# Nanobody variants against a bacterial effector binding domain

The target is a bacterial transcription activator effector binding domain-containing protein from Pseudomonadota.

Target sequence: MDRKTVEPMTVLYATQELTIPEVGRYAEKYLPELMAQAKQRDLKVVGPWVFISYQLPKNGKDRYRVEFCLPIAPADNPVAGAFPIKSLGQFSCAFVPYHGGLRQLFSQGYQPLVRDMVAAKMAFTGESREVYHAWNGPNSPDNRVEIQFGVA

Starting nanobody, numbered sequentially along the chain: EVQLVESGGGVVQPGGSLRLSCAASGFTISDAVESWVRQAPGKGPEWVSSIISLFDLTLYADSVKGRFTISRDNSKNTLYLQMNSLRPEDTALYYCARDKGFLNLSDRDVSSQGTLVTVSS

Every structure here is a model, and every verdict on binding is computed from a modeled interface, not measured.

## The central loops, CDR2 and CDR3

What does F102L, in the binder's CDR3, do?

It is predicted to bind better than the start and becomes the reference, the design on which the next trial builds. Phenylalanine lies against target V114 and F149, whereas leucine meets target L56 and K58. The smaller, branched side chain may fit this neighboring patch more comfortably.

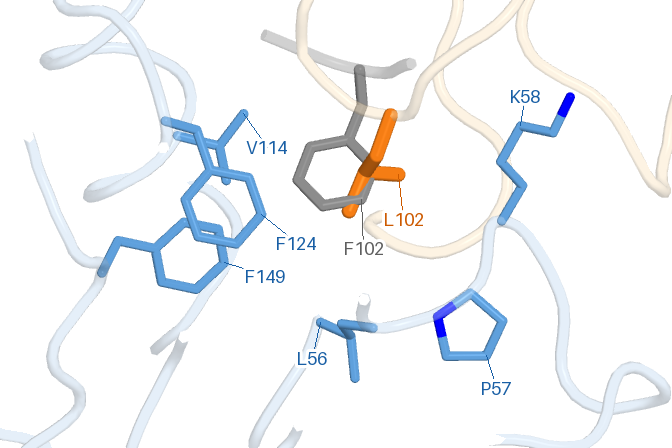
F102L with target L56, K58, V114 and F149, showing the old side chain in gray, the new in orange and target residues in blue. Dashes in these pictures mark polar contacts in a single prediction; the text follows the consensus of the predictions, so the two can differ.

How does the same exchange fare in CDR2, as F55L?

Predicted binding is weaker, so F55 stays. Leucine still touches target F106, Q111 and V114 and keeps the backbone hydrogen bond to Q111, but loses target L56 and Y110. Spanning this patch probably takes the broader ring.

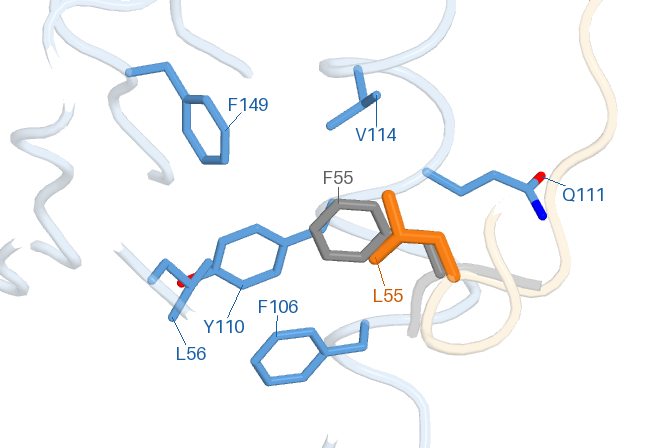
F55L with target L56, F106, Y110, Q111 and V114.

What happens when I52T, L54V, G101S and L103I alter both loops together?

The variant scores far below the reference and has no reliable placement on the target. In the reference, binder L54 contacts target I20, K58, N59 and F106, and binder L103 contacts target V114, M117, F124 and F149; the other two positions make only glancing contact. Reshaping the leucines could spoil their fit, but no single mutation can be blamed.

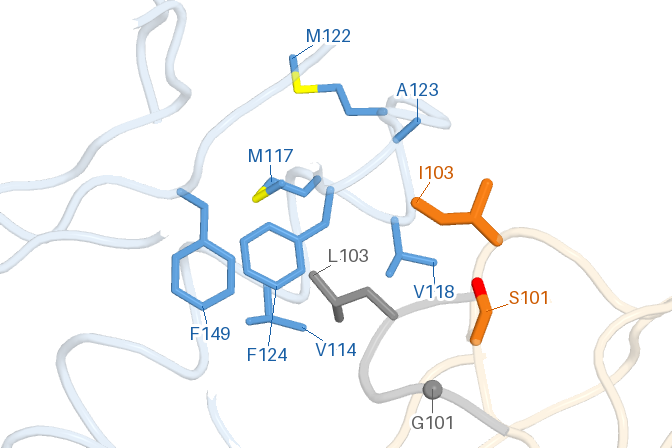
L103I and G101S, laid onto the earlier pose, with target V114, M117, F124 and F149.

What about I52Y alone, near the start of CDR2?

Predicted affinity decreases sharply. Isoleucine only grazes target V114, and with tyrosine the model finds no dependable pose. There may be too little room for a large ring.

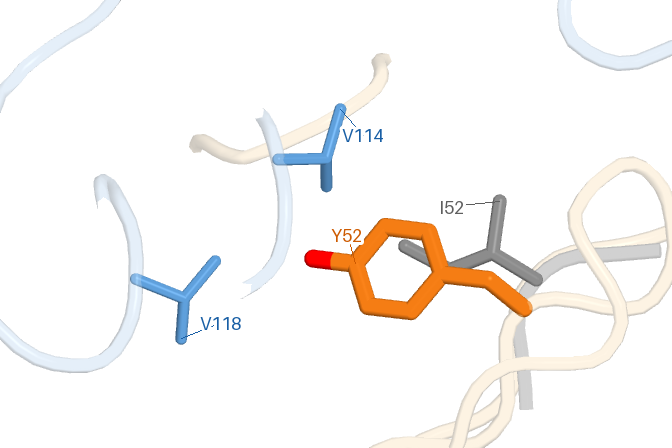
I52Y with target V114 and V118.

How does L103F, in the middle of CDR3, compare?

It underperforms in silico, and L103 stays. Phenylalanine keeps leucine's contacts with target V114, M117, F124 and F149 and adds V118. Touching more of the target need not mean fitting it better: this hydrophobic patch seems to prefer leucine's shape.

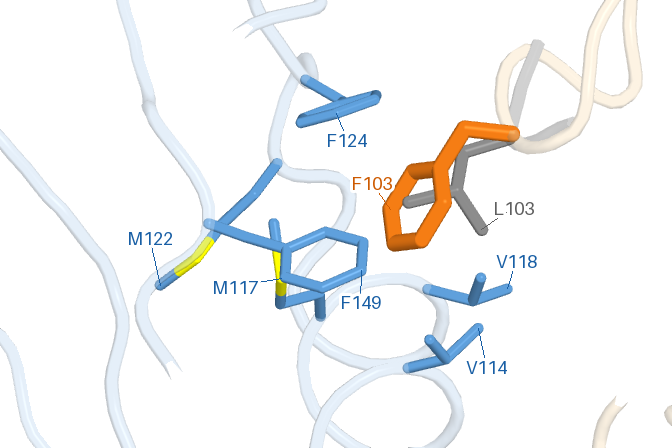
L103F with target V114, M117, V118, F124 and F149.

## CDR3 and the edge of the interface

What is the effect of R108F, toward the end of CDR3?

Predicted affinity increases, and the mutation is carried forward. Neither arginine nor phenylalanine touches the target consistently, so the contacts do not explain the gain.

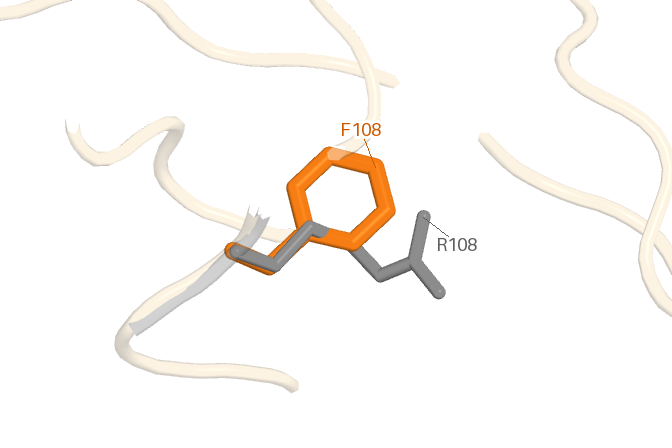
R108F, with no target residue near enough to draw.

What comes of giving a CDR3 glycine a side chain, with G101N?

This variant outperforms the reference in silico and replaces it. Both residues merely brush target K58. An effect on loop shape is possible, but no new contact accounts for the result.

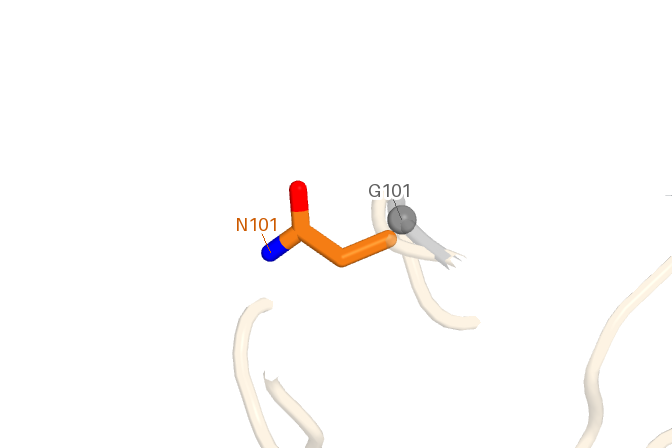
G101N, with no target residue close enough to show.

Where does the combination of L59P, D99E, N101F and L103R rank?

It is predicted to bind far worse, and its pose is uncertain. Beforehand, binder L59 rests on target R115 and V118, the backbone of binder D99 hydrogen-bonds to target K58, and binder N101 grazes that lysine. Arginine at 103 would bring charge to a hydrophobic patch, and proline could distort the strand after CDR2, though the trial cannot separate these effects.

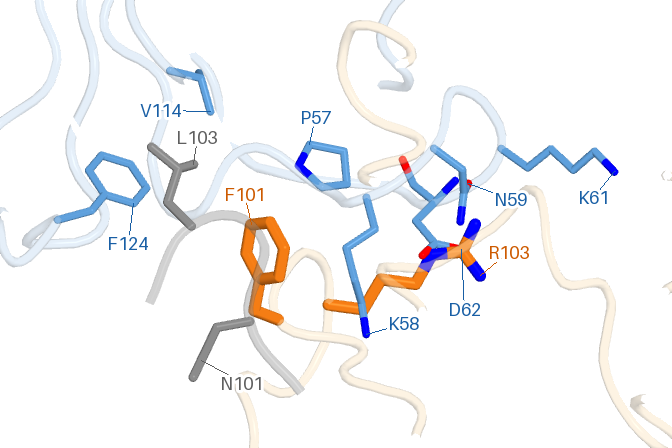
L103R and N101F, laid onto the earlier pose, with target K58, N59, V114 and F124.

And what of D31K, F55L, L103R and L105I, spread across all three CDRs?

Predicted binding is much weaker, again without a trustworthy pose. Binder D31 forms a salt bridge with target K61, which lysine would be expected to repel, while binder L105 lies against target V118. F55L is already unfavorable alone, and L103R again puts charge at a nonpolar position, but each mutation's share is unknown.

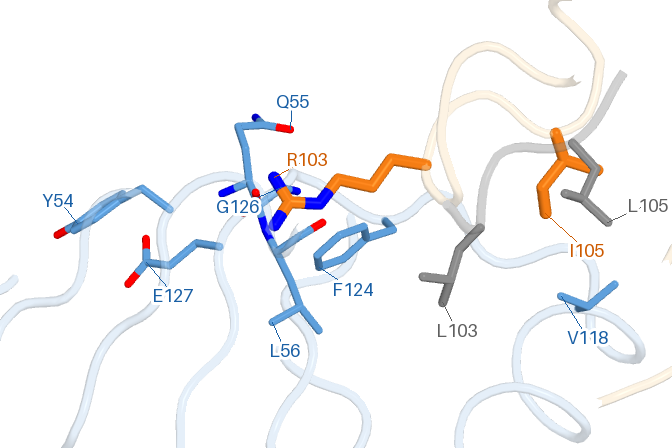
L103R and L105I, laid onto the earlier pose, with target L56, V118 and F124.

How does the design respond to N104F in CDR3?

It scores far below the reference. There, binder N104 touches target F124 and hydrogen-bonds to its backbone; phenylalanine keeps the touch but cannot make the bond. Binder L103 also loses target M117, and binder R98 comes near the likewise positive target K58. The hydrogen bond may help hold the loop in place.

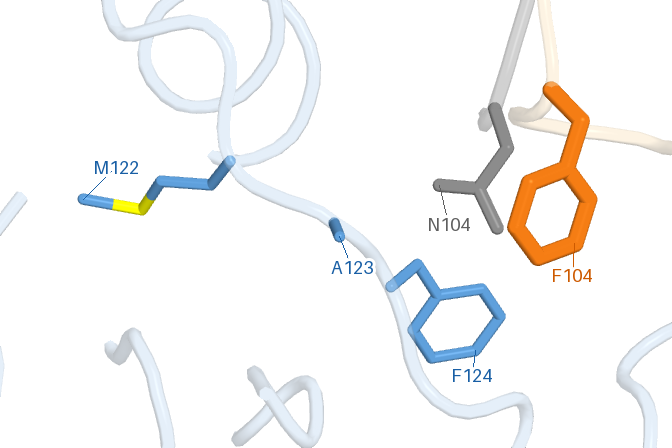
N104F with target M122, A123 and F124.

What does S106G do, two positions further along the binder?

Predicted binding is essentially unchanged, and the reference stands. Neither serine nor glycine makes a lasting target contact here.

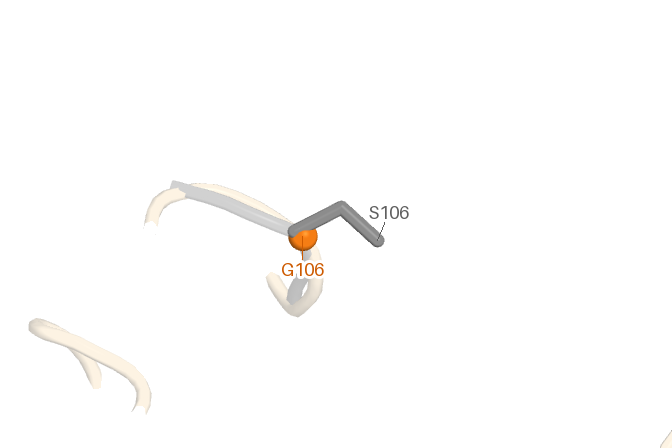
S106G, with no target residue within drawing range.

What if S106G is joined by E34M, at the edge of CDR1, and by N101E and D107N in CDR3?

The set is predicted to bind better, and all four mutations enter the reference. Binder positions 34, 106 and 107 lack steady target contact before and after. Binder E101, like the asparagine it replaces, only skims target K58, although their opposite charges might attract. S106G is neutral alone, and the gain cannot be assigned to any one mutation.

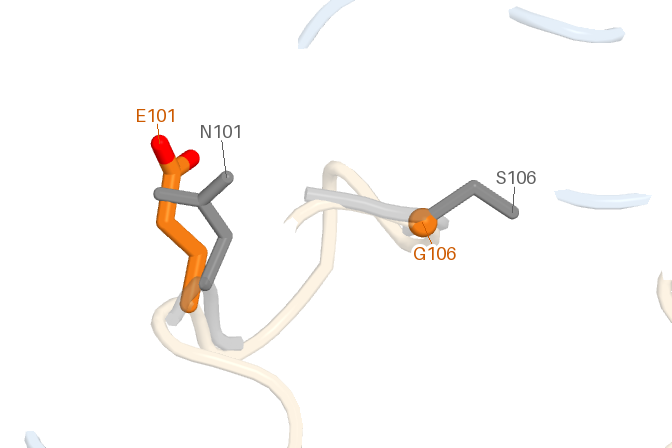
N101E and S106G, with no target residue near enough to appear.

## Hydrogen bonds and packing at the target's loops

How does N104E, which swaps an amide for a longer acid, perform?

Predicted affinity decreases, so N104 stays. Glutamate loses both the packing against target F124 and the bond to its backbone. Unlike asparagine, a charged glutamate side chain cannot donate a hydrogen bond, which may be why.

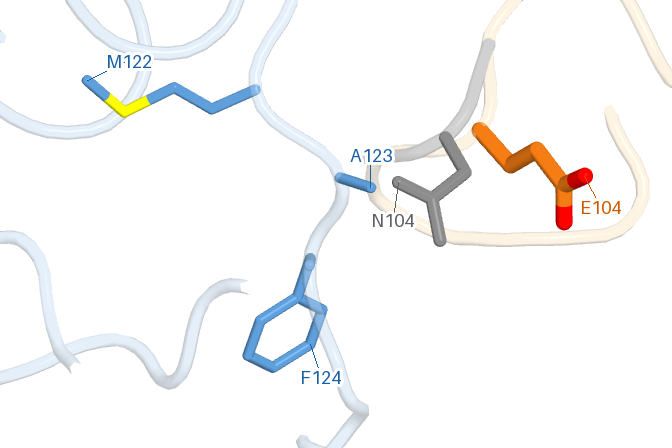
N104E with target M122, A123 and F124.

What results from combining F55V, D99M, K100W and L103I?

The variant underperforms heavily in silico and cannot be placed with confidence. It alters two hydrophobic anchors, binder F55 and L103, along with binder D99 and K100, whose backbones hydrogen-bond to target K58. Valine probably covers less surface than the F55 ring, but any of the four could contribute.

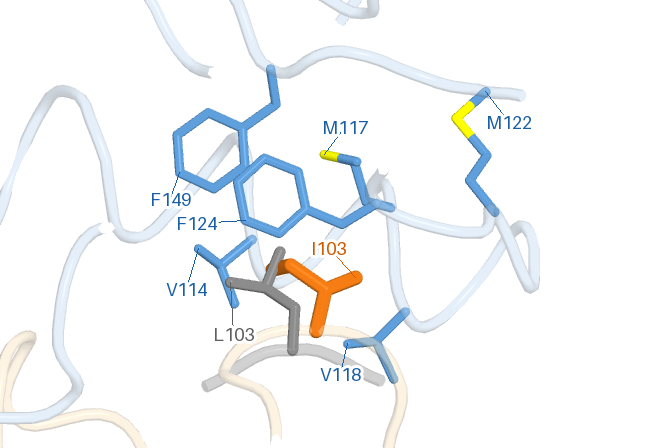
L103I with target V114, M117, F124 and F149.

Leucine is close to asparagine in size, so how does N104L fare?

It is predicted to bind far worse. Leucine has no steady target contact, and the bond to target F124 disappears. Binder L105 picks up target V118, but binder K100 loses its backbone bond to target K58. All three replacements at 104 forfeit the F124 bond, suggesting that the amide matters more than size.

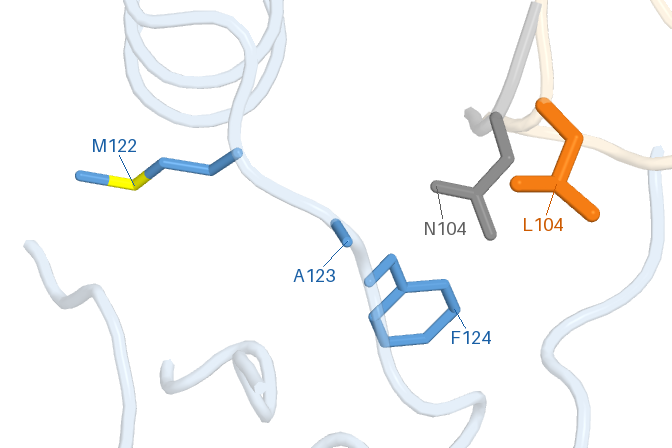
N104L with target M122, A123 and F124.

What follows from D31G in CDR1, together with L54F, D56N and L57V in CDR2?

Predicted affinity decreases steeply, and no clear pose emerges. Glycine removes the acid that pairs with target K61, and phenylalanine may crowd the space by target I20 and F106. In the reference, the backbone of binder D56 bonds to target Q111, and binder L57 contacts target Q111, V114 and R115, which a shorter valine might not reach. The individual effects remain unresolved.

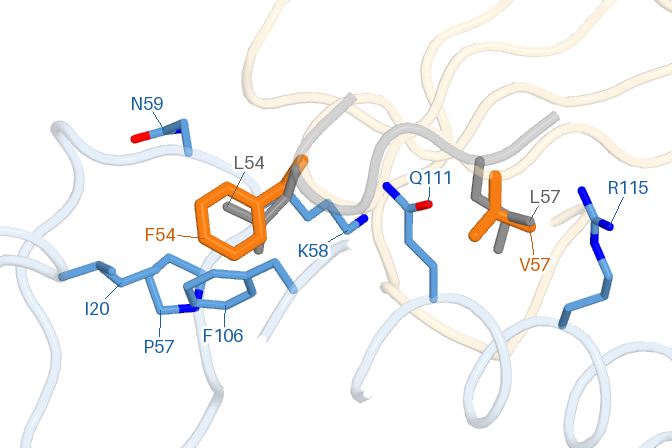
L54F and L57V with target I20, K58, F106, Q111 and R115.

What does K100Y do on its own in CDR3?

Predicted binding is far weaker, and K100 stays. The lysine hydrogen-bonds to target K58 through its backbone, which tyrosine could in principle also do, yet the variant has no convincing pose. The contacts leave this unexplained; perhaps the side chain influences the loop's conformation.

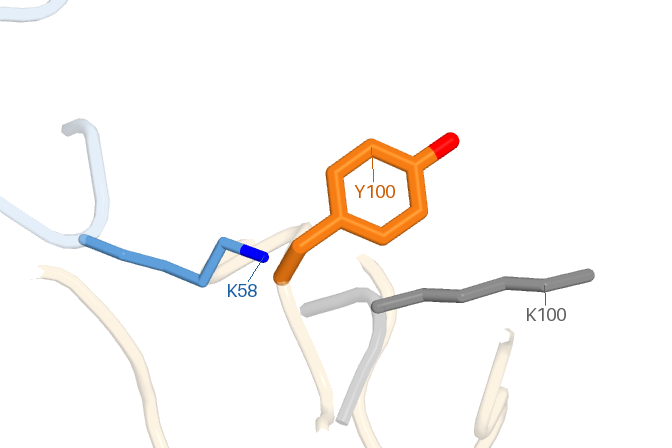
K100Y, laid onto the earlier pose, with target K58.

## The whole interface

The best design differs from the start by E34M, G101E, F102L, S106G, D107N and R108F. It is predicted to bind far better than the start, with a confidently modeled interface.

Its sequence: EVQLVESGGGVVQPGGSLRLSCAASGFTISDAVMSWVRQAPGKGPEWVSSIISLFDLTLYADSVKGRFTISRDNSKNTLYLQMNSLRPEDTALYYCARDKELLNLGNFDVSSQGTLVTVSS

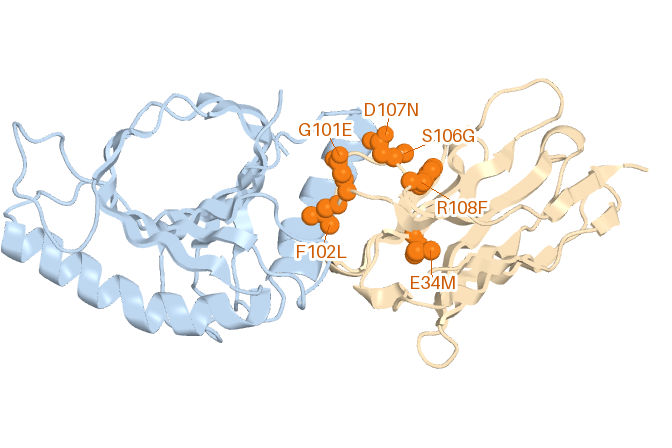
The final complex, with the target in pale blue, the binder in pale orange and side chains that differ from the start as orange spheres.

The predictions favor a binder with closely fitted hydrophobic side chains: an aromatic F55 spanning target L56, F106, Y110, Q111 and V114, a leucine at 102 beside target L56 and K58, and a leucine at 103 against target V114, M117, F124 and F149. Binder V33, L54, L57 and L59 extend this packing, though none is tested alone.

Around that core, the favored models keep polar anchors. Binder N104 bonds to the backbone of target F124, binder D31 pairs with target K61, and the binder's backbone bonds to target Q111 from positions 55 and 56 and to target K58 from 99 and 100.

The predictions disfavor tyrosine at binder positions 52 and 100, leucine at 55, phenylalanine at 103 and every tested replacement of N104, as well as changing several anchors at once. They leave more freedom at binder positions 34, 101 and 106 to 108, where direct contact is slight or absent.